# Reading a nanobody interface with ribosomal protein L18

The target was 50S ribosomal protein L18 from Mesangiospermae.

Target sequence: MATGTSHLLRLLLSCRKITAQVTTSTTNTIIAMASSSEQEFAKLCKAKLNRVPRRRNLWDSKIAYRVGEKLGDRLNEVGVCKVEIDVEEEVNRPVHYRKMVKPLFESVEFKGITVIGAEKLDF

Starting nanobody, numbered sequentially rather than by an antibody scheme: QLQLVESGGGLVQAGGSLRLSCTASGSTKYMGWFRQGPGKEREFVASIDWSTGKTYYVDSVKGRFTISRDNAKNTLYLQMNSLKSEDTAVYYCAATWDSGYYISIHWGKGTRVTVSS

Predicted complex (target, then binder):
Amino acid sequence: MATGTSHLLRLLLSCRKITAQVTTSTTNTIIAMASSSEQEFAKLCKAKLNRVPRRRNLWDSKIAYRVGEKLGDRLNEVGVCKVEIDVEEEVNRPVHYRKMVKPLFESVEFKGITVIGAEKLDF
Amino acid sequence: QLQLVESGGGLVQAGGSLRLSCTASGSTKYMGWFRQGPGKEREFVASIDWSTGKTYYVDSVKGRFTISRDNAKNTLYLQMNSLKSEDTAVYYCAATWDSGYYISIHWGKGTRVTVSS
């Protein structure tokens, strides 16, 4: 079993977008990322804004899932098969964010990427 | 609620083959297999995107395992060939489920595969 991954997956969350970044721990270089602000998601985010005035977030669990799909594809393209999350950071998020972001990690896993720490996010 | 029913586990000699099945009670986006060996963490094995048919595999099973589906039966298969002792694990079927307002992953109860040398 491989140990000592050098790739860290972090989520940057705001009401406007969700961004997932994977960096190398040795050089702190971004090797893959995906965000709900990318053009392929813009139509979906606009549609939600138009239907729900005063929406707190412009993204939801389905958009988070799609961001994870894209990140997984990009990780496969660069040959990274294993990433690690900061479990403490993730479990300390407000409950609504935790529920909304969980599908992102799951979609990354379904793309054949091991997400170290994701097993501790079962709620 | 989505239910997943696995079958096909058993005891097999190294070099042998087994075919796992998993039937889902409803529509899914992704279905796949994970496994947990004795004293080890659960790990991804293989998955399929139900809409596109694209498949994904962990490196250790590429060329030996084949994931496939039967849309009419909502059934996922894992054909496991050239089995090795390190493939011994409980194999779990997993699937994504869209409740209408969120997406979640659902797990089967698991089926045991034991590869003897």

All structures and effects described here were predicted by computation and judged at the binding interface, not measured.

## The framework opposite target Phe110

The first swap in the binder, Ser47Leu, was predicted to be very harmful. In the starting design, this framework serine lay against target Phe110 and hydrogen-bonded to its backbone. Leucine is larger and has no hydroxyl to offer, and with it the nanobody could not be placed reliably on the target.

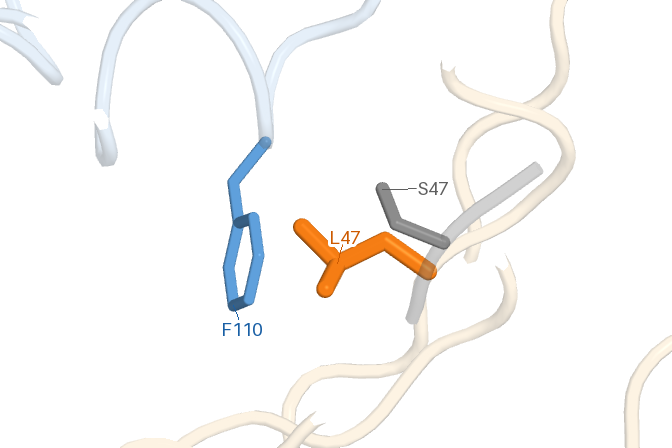
Ser47Leu beside target Phe110, with the old side chain in gray, the new one in orange and the target in blue. Here and below, any dashes link polar atoms that lie close in one sampled model; some don't hold up in repeat predictions, and the text doesn't count them.

Ser47Tyr also came out as very harmful in the prediction, again leaving the binding arrangement uncertain. Tyrosine does carry a hydroxyl, but at the far end of a large ring, probably out of position for the bond that serine made. The starting design remained the running best.

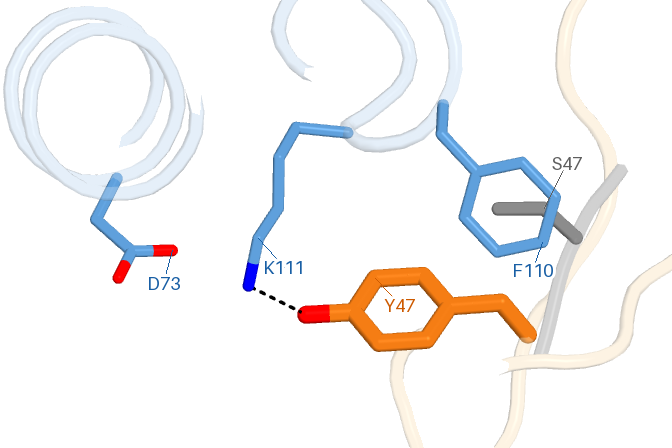
Ser47Tyr with target Asp73, Phe110 and Lys111.

## The CDR3 loop

Ile105Tyr, in the binder's third complementarity-determining region (CDR3), was predicted to be harmless but no improvement. Tyrosine rested on target Glu106 and Phe110 just as isoleucine had, and a salt bridge appeared between binder Arg42 and target Glu109. The site apparently had room for a ring, but swaps that merely tied with the running best were not kept.

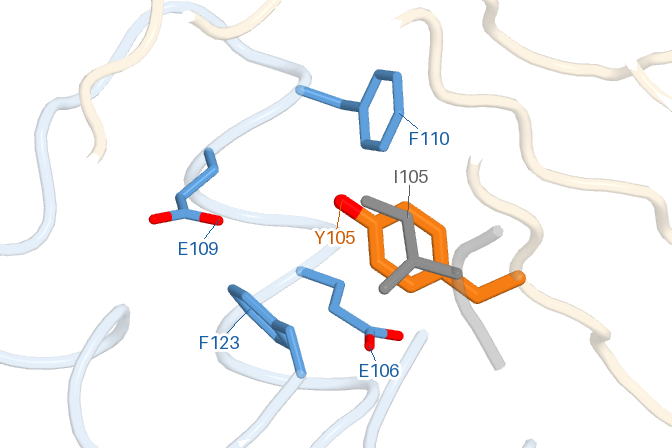
Ile105Tyr with target Glu106, Glu109, Phe110 and Phe123.

Nearby in the loop, Ile103Phe made no real difference to the prediction. Both side chains leaned on target Lys62 and Tyr65. The hydrocarbon stem of a lysine and the ring of a tyrosine can accommodate either an aliphatic or an aromatic neighbour, which may explain the tie.

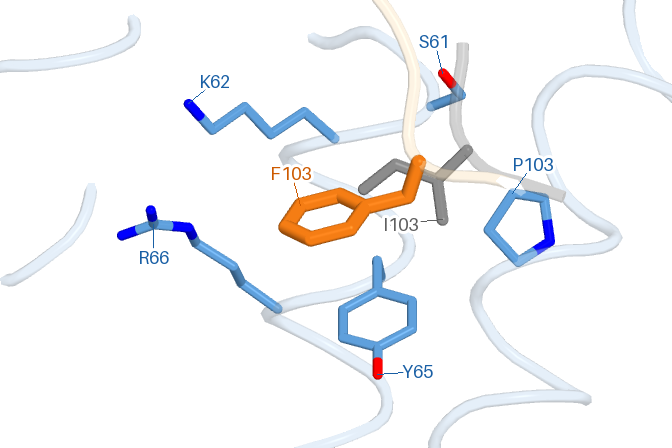
Ile103Phe with target Ser61, Lys62, Tyr65, Arg66 and Pro103.

## Around target Phe110 and Tyr65

The prediction for Ala94Gly was neutral. Binder Ala94, on the strand leading into CDR3, only grazed target Phe110, and glycine did the same. The lost methyl group seemed to have contributed little.

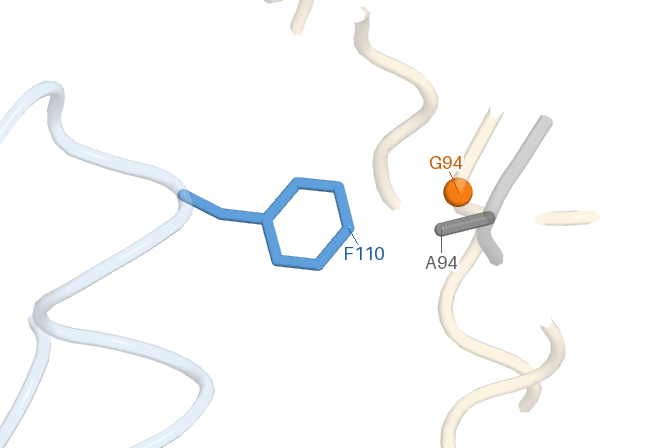
Ala94Gly near target Phe110.

Met31Trp was likewise computed to be harmless. This binder position, at the end of CDR1, stayed on the fringe of target Phe110 with either residue, so the much larger side chain brought no further packing against the target.

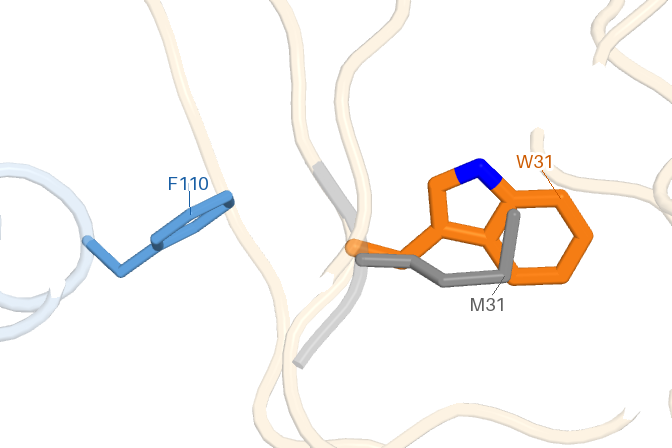
Met31Trp near target Phe110.

Next door, Tyr30Glu left the predicted outcome about level. Binder Tyr30 had packed against target Tyr65, Glu69, Phe110 and Lys111, with hydrogen bonds to Glu69 and Lys111. Glutamate still touched Phe110 and made a hydrogen bond to Tyr65, but it brought a negative charge close to Glu69. That looks like a poor trade, and the contacts do not explain why it cost nothing.

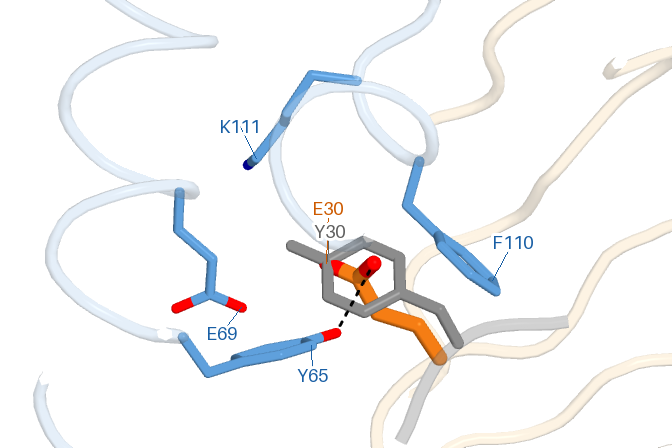
Tyr30Glu with target Tyr65, Glu69, Phe110 and Lys111.

At the base of CDR3, Thr96Tyr was predicted to be harmless. Binder Thr96 lay against target Tyr65 and Phe110. Tyrosine kept those partners, reached target Glu106 and hydrogen-bonded to the backbone of target Ser107. A longer list of contacts did not, by itself, make a better design.

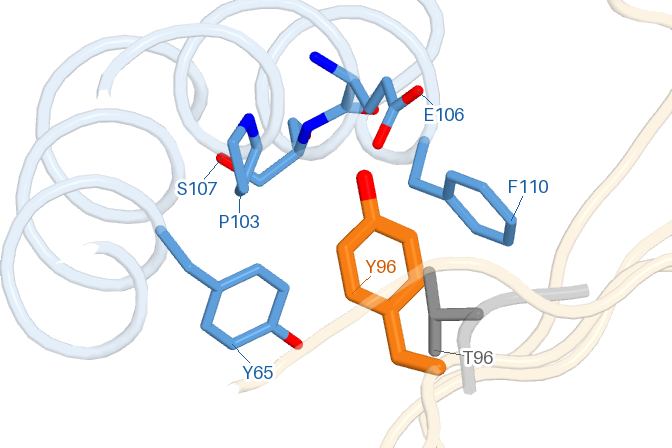
Thr96Tyr with target Tyr65, Pro103, Glu106, Ser107 and Phe110.

Thr96Val was also neutral in the model. Valine has nearly the shape of threonine, with a methyl in place of the hydroxyl, and it met the same target rings, Tyr65 and Phe110. This suggests that the hydroxyl was dispensable.

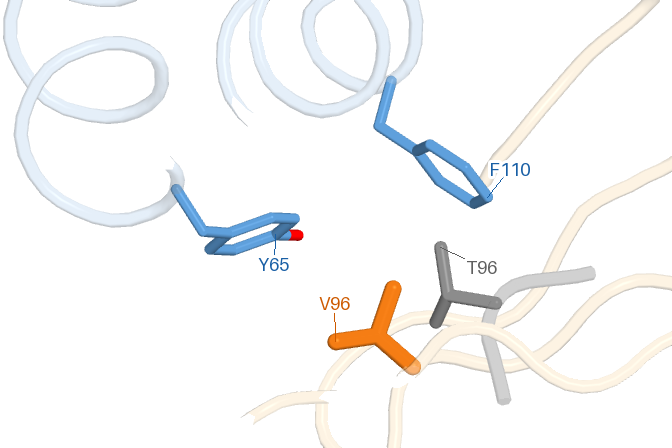
Thr96Val with target Tyr65 and Phe110.

Thr96Arg was predicted to be harmful. Arginine stayed against target Tyr65 and formed a salt bridge with target Glu69, but it gave up Phe110. Meanwhile, binder Lys29 lost its own salt bridge to Glu69, and binder Tyr30 lost its hydrogen bond to Glu69 and its packing on Tyr65. Since tyrosine had been tolerated, size alone is an unlikely cause. The new charge may instead have competed with neighbours for a partner they already used.

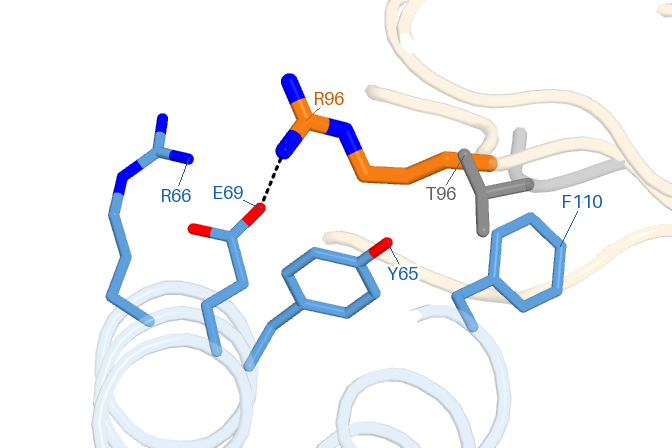
Thr96Arg with target Tyr65, Arg66, Glu69 and Phe110.

Gly32Trp had a very harmful predicted effect. Binder Gly32, on the strand after CDR1, was only just within reach of target Phe110, and the tryptophan variant gave no dependable model of the complex. Glycine may matter here for the space it leaves open, which a large ring would fill.

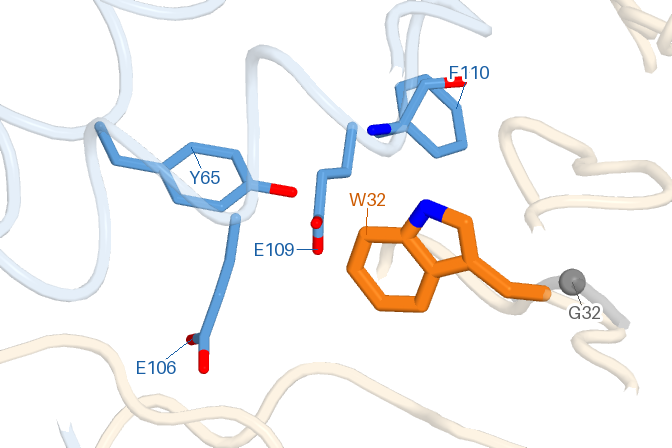
Gly32Trp with target Tyr65, Glu106, Glu109 and Phe110.

Back in CDR3, Ile103Val was modelled as harmless. Although one carbon smaller, valine still reached target Lys62 and Tyr65. With valine, isoleucine and phenylalanine all about equal, this position appeared to accept hydrophobic side chains of several sizes.

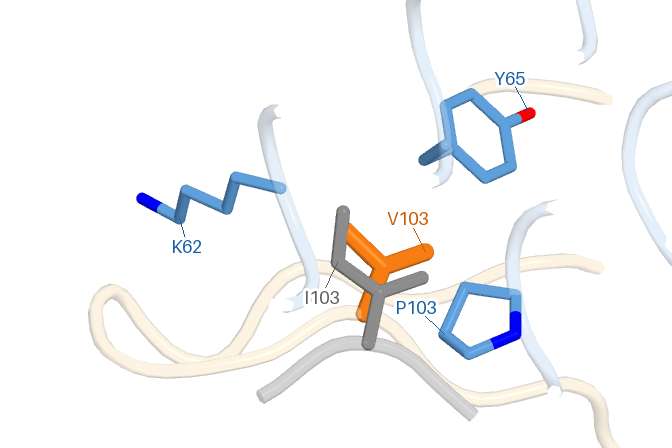
Ile103Val with target Lys62, Tyr65 and Pro103.

## The backbone of target Phe110

Ser47Met was predicted to be very harmful. Where binder Ser47 had held the backbone of target Phe110 by a hydrogen bond, methionine yielded no trustworthy placement. A flexible chain thus fared as poorly as leucine and tyrosine.

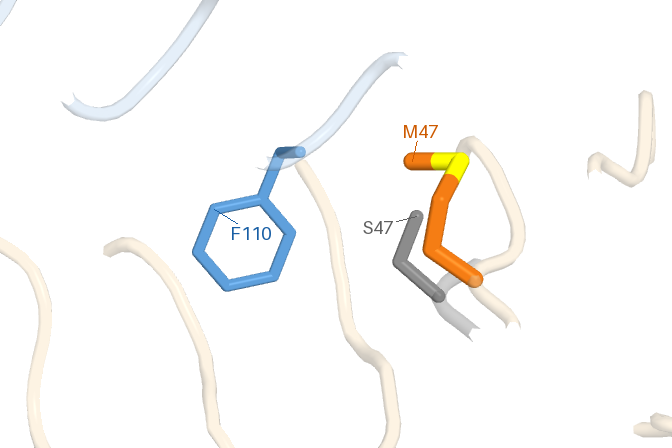
Ser47Met beside target Phe110.

Ser47Gly was harmful in the prediction too, though less so, and its complex was also uncertain. Glycine cannot crowd anything, so bulk cannot be the whole explanation at this binder position. Taken together, the variants suggest that serine both fitted a tight space and supplied a hydroxyl to the backbone of target Phe110. The running best was still the starting design.

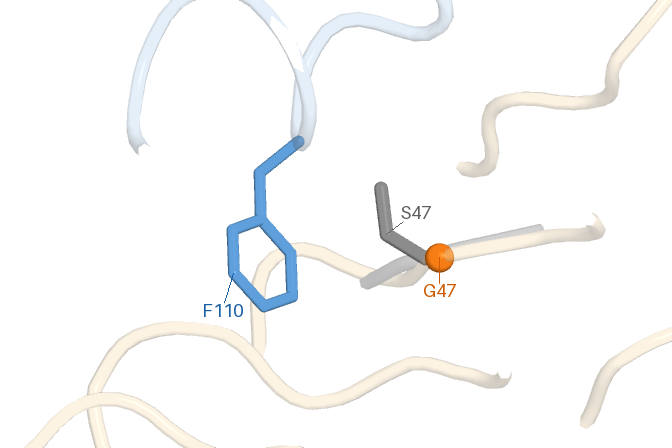
Ser47Gly beside target Phe110.

## The loops near target Glu106 and Tyr65

Ser104Gly, in CDR3, was predicted to be helpful, and this variant became the running best. Serine and glycine alike only brushed target Glu106, and elsewhere binder Tyr30 stopped packing against target Glu69. These contacts do not account for the gain. One possibility is that glycine's backbone freedom let the loop settle more comfortably.

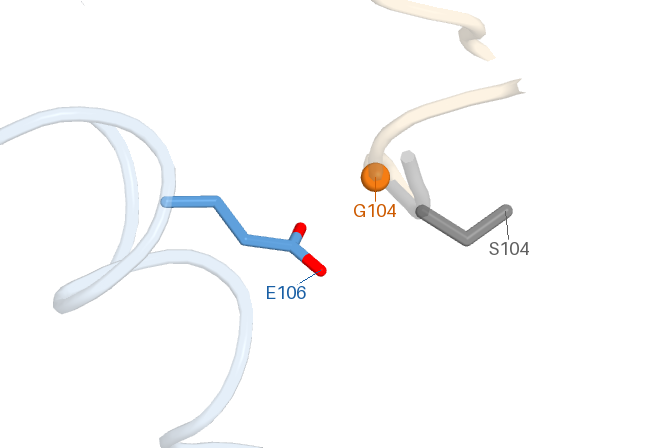
Ser104Gly near target Glu106.

Added on top of Gly104, Lys29Leu was also computed to be helpful and was carried forward. Binder Lys29, in CDR1, had touched target Tyr65 and formed a salt bridge with target Glu69 in the starting design, but in the running best it scarcely reached Glu69. Leucine settled against Tyr65, and binder Thr96 gained a hydrogen bond to that same tyrosine. A nonpolar side chain on an aromatic ring was plausibly worth more than a charge with no close partner.

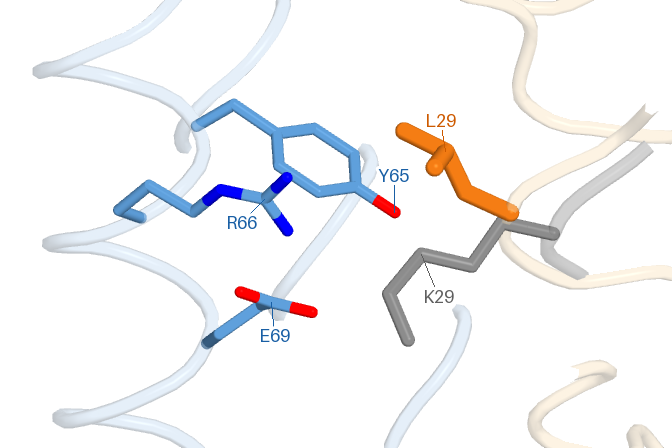
Lys29Leu with target Tyr65, Arg66 and Glu69.

## The strands and loop flanking target Phe110

Against the running best, now carrying Leu29 and Gly104, Gly32Phe was predicted to be very harmful. Phenylalanine packed directly against target Phe110, which glycine had hardly touched. However, binder Ser47 lost its packing on Phe110, binder Leu29 left target Tyr65, and binder Tyr102 left target Ser61. Like the tryptophan result, this suggests that bulk at position 32 props the surfaces apart.

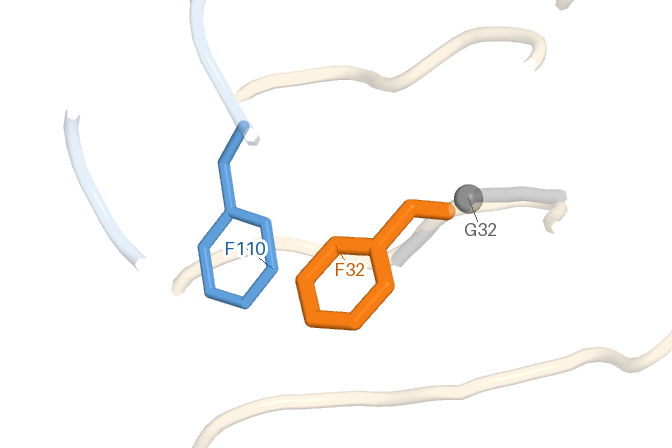
Gly32Phe beside target Phe110.

For Ala95Val, the predicted effect was again very harmful. Binder Ala95, at the start of CDR3, made only glancing contact with target Phe110, and valine made no consistent contact with the target. Binder Leu29 and Tyr102 came away from target Tyr65 and Ser61, respectively, and the backbone of binder Gly100 lost a hydrogen bond to target Lys62. The branched side chain may have shifted the footing of the loops. Neither this swap nor Gly32Phe was kept.

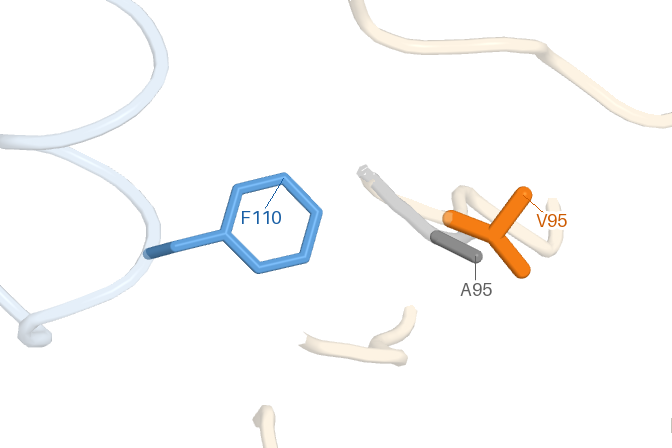
Ala95Val near target Phe110.

Ile105Arg was predicted to be helpful and joined the running best. Arginine preserved isoleucine's packing on target Glu106 and Phe110, while adding a salt bridge to target Glu109 and a hydrogen bond from its own backbone to Glu106. Binder Ile103 also gained packing on target Pro103 and a backbone hydrogen bond to target Ser61.

There were apparent costs: binder Phe44 and Thr96 drew away from Phe110, Thr96 lost its hydrogen bond to target Tyr65, and binder Asp49 again sat near the like charge of target Glu69. Since tyrosine had only tied at position 105, albeit in an earlier background, arginine's advantage probably lay in combining a stem that packs with a positive tip that reaches an acid.

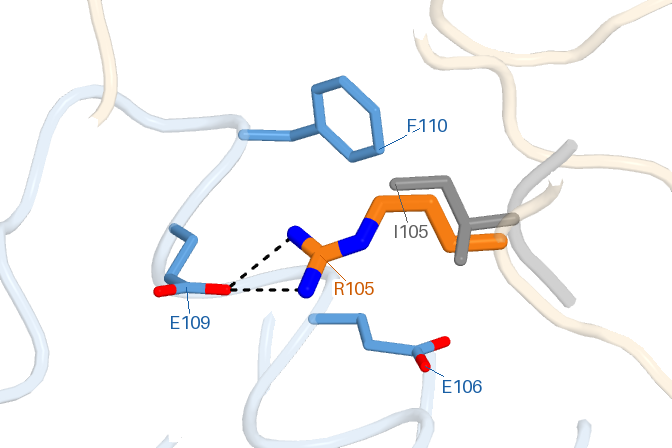
Ile105Arg with target Glu106, Glu109 and Phe110.

## The interface as a whole

The best design overall carried Lys29Leu, Ser104Gly and Ile105Arg. It was predicted to be far better than the start, and its interface was modelled with confidence.

Final sequence: QLQLVESGGGLVQAGGSLRLSCTASGSTLYMGWFRQGPGKEREFVASIDWSTGKTYYVDSVKGRFTISRDNAKNTLYLQMNSLKSEDTAVYYCAATWDSGYYIGRHWGKGTRVTVSS

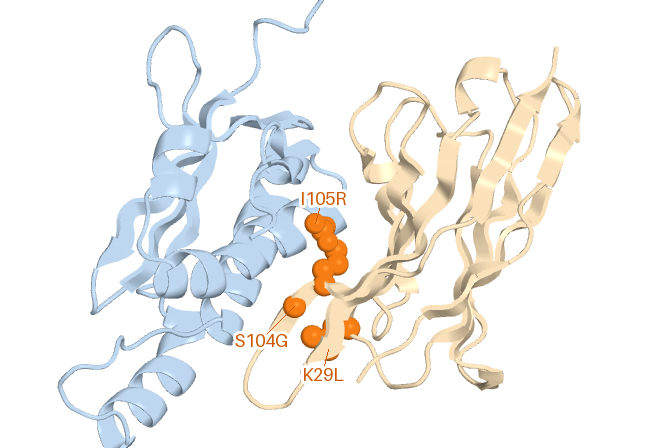
The final complex, with the target in pale blue, the binder in pale orange and the side chains that differ from the start as orange spheres.

The predictions favor a binder that leaves room for target Phe110 and covers target Tyr65. Around Phe110, that means serine at binder position 47 to bond with the target backbone, glycine at 32 and alanine at 95. Over Tyr65, they favor leucine at 29, an uncharged residue at 96 and a hydrophobic one at 103, with some freedom of size at the latter positions. Toward target Glu106 and Glu109, they favor glycine at 104 and arginine at 105.

In the final model, binder Phe34 and Phe44 also lay against target Glu109, binder Tyr56 bonded to target Lys111, binder Asp98 paired with target Lys62, and binder Tyr102 rested on target Ser61, Lys99 and Pro103. None of these was varied, so their individual worth is unknown. Binder Tyr30 was well connected, yet it tolerated glutamate.

The predictions argue against replacing Ser47, enlarging Gly32 or Ala95, or putting arginine at 96, where a new salt bridge came at the expense of neighbouring contacts.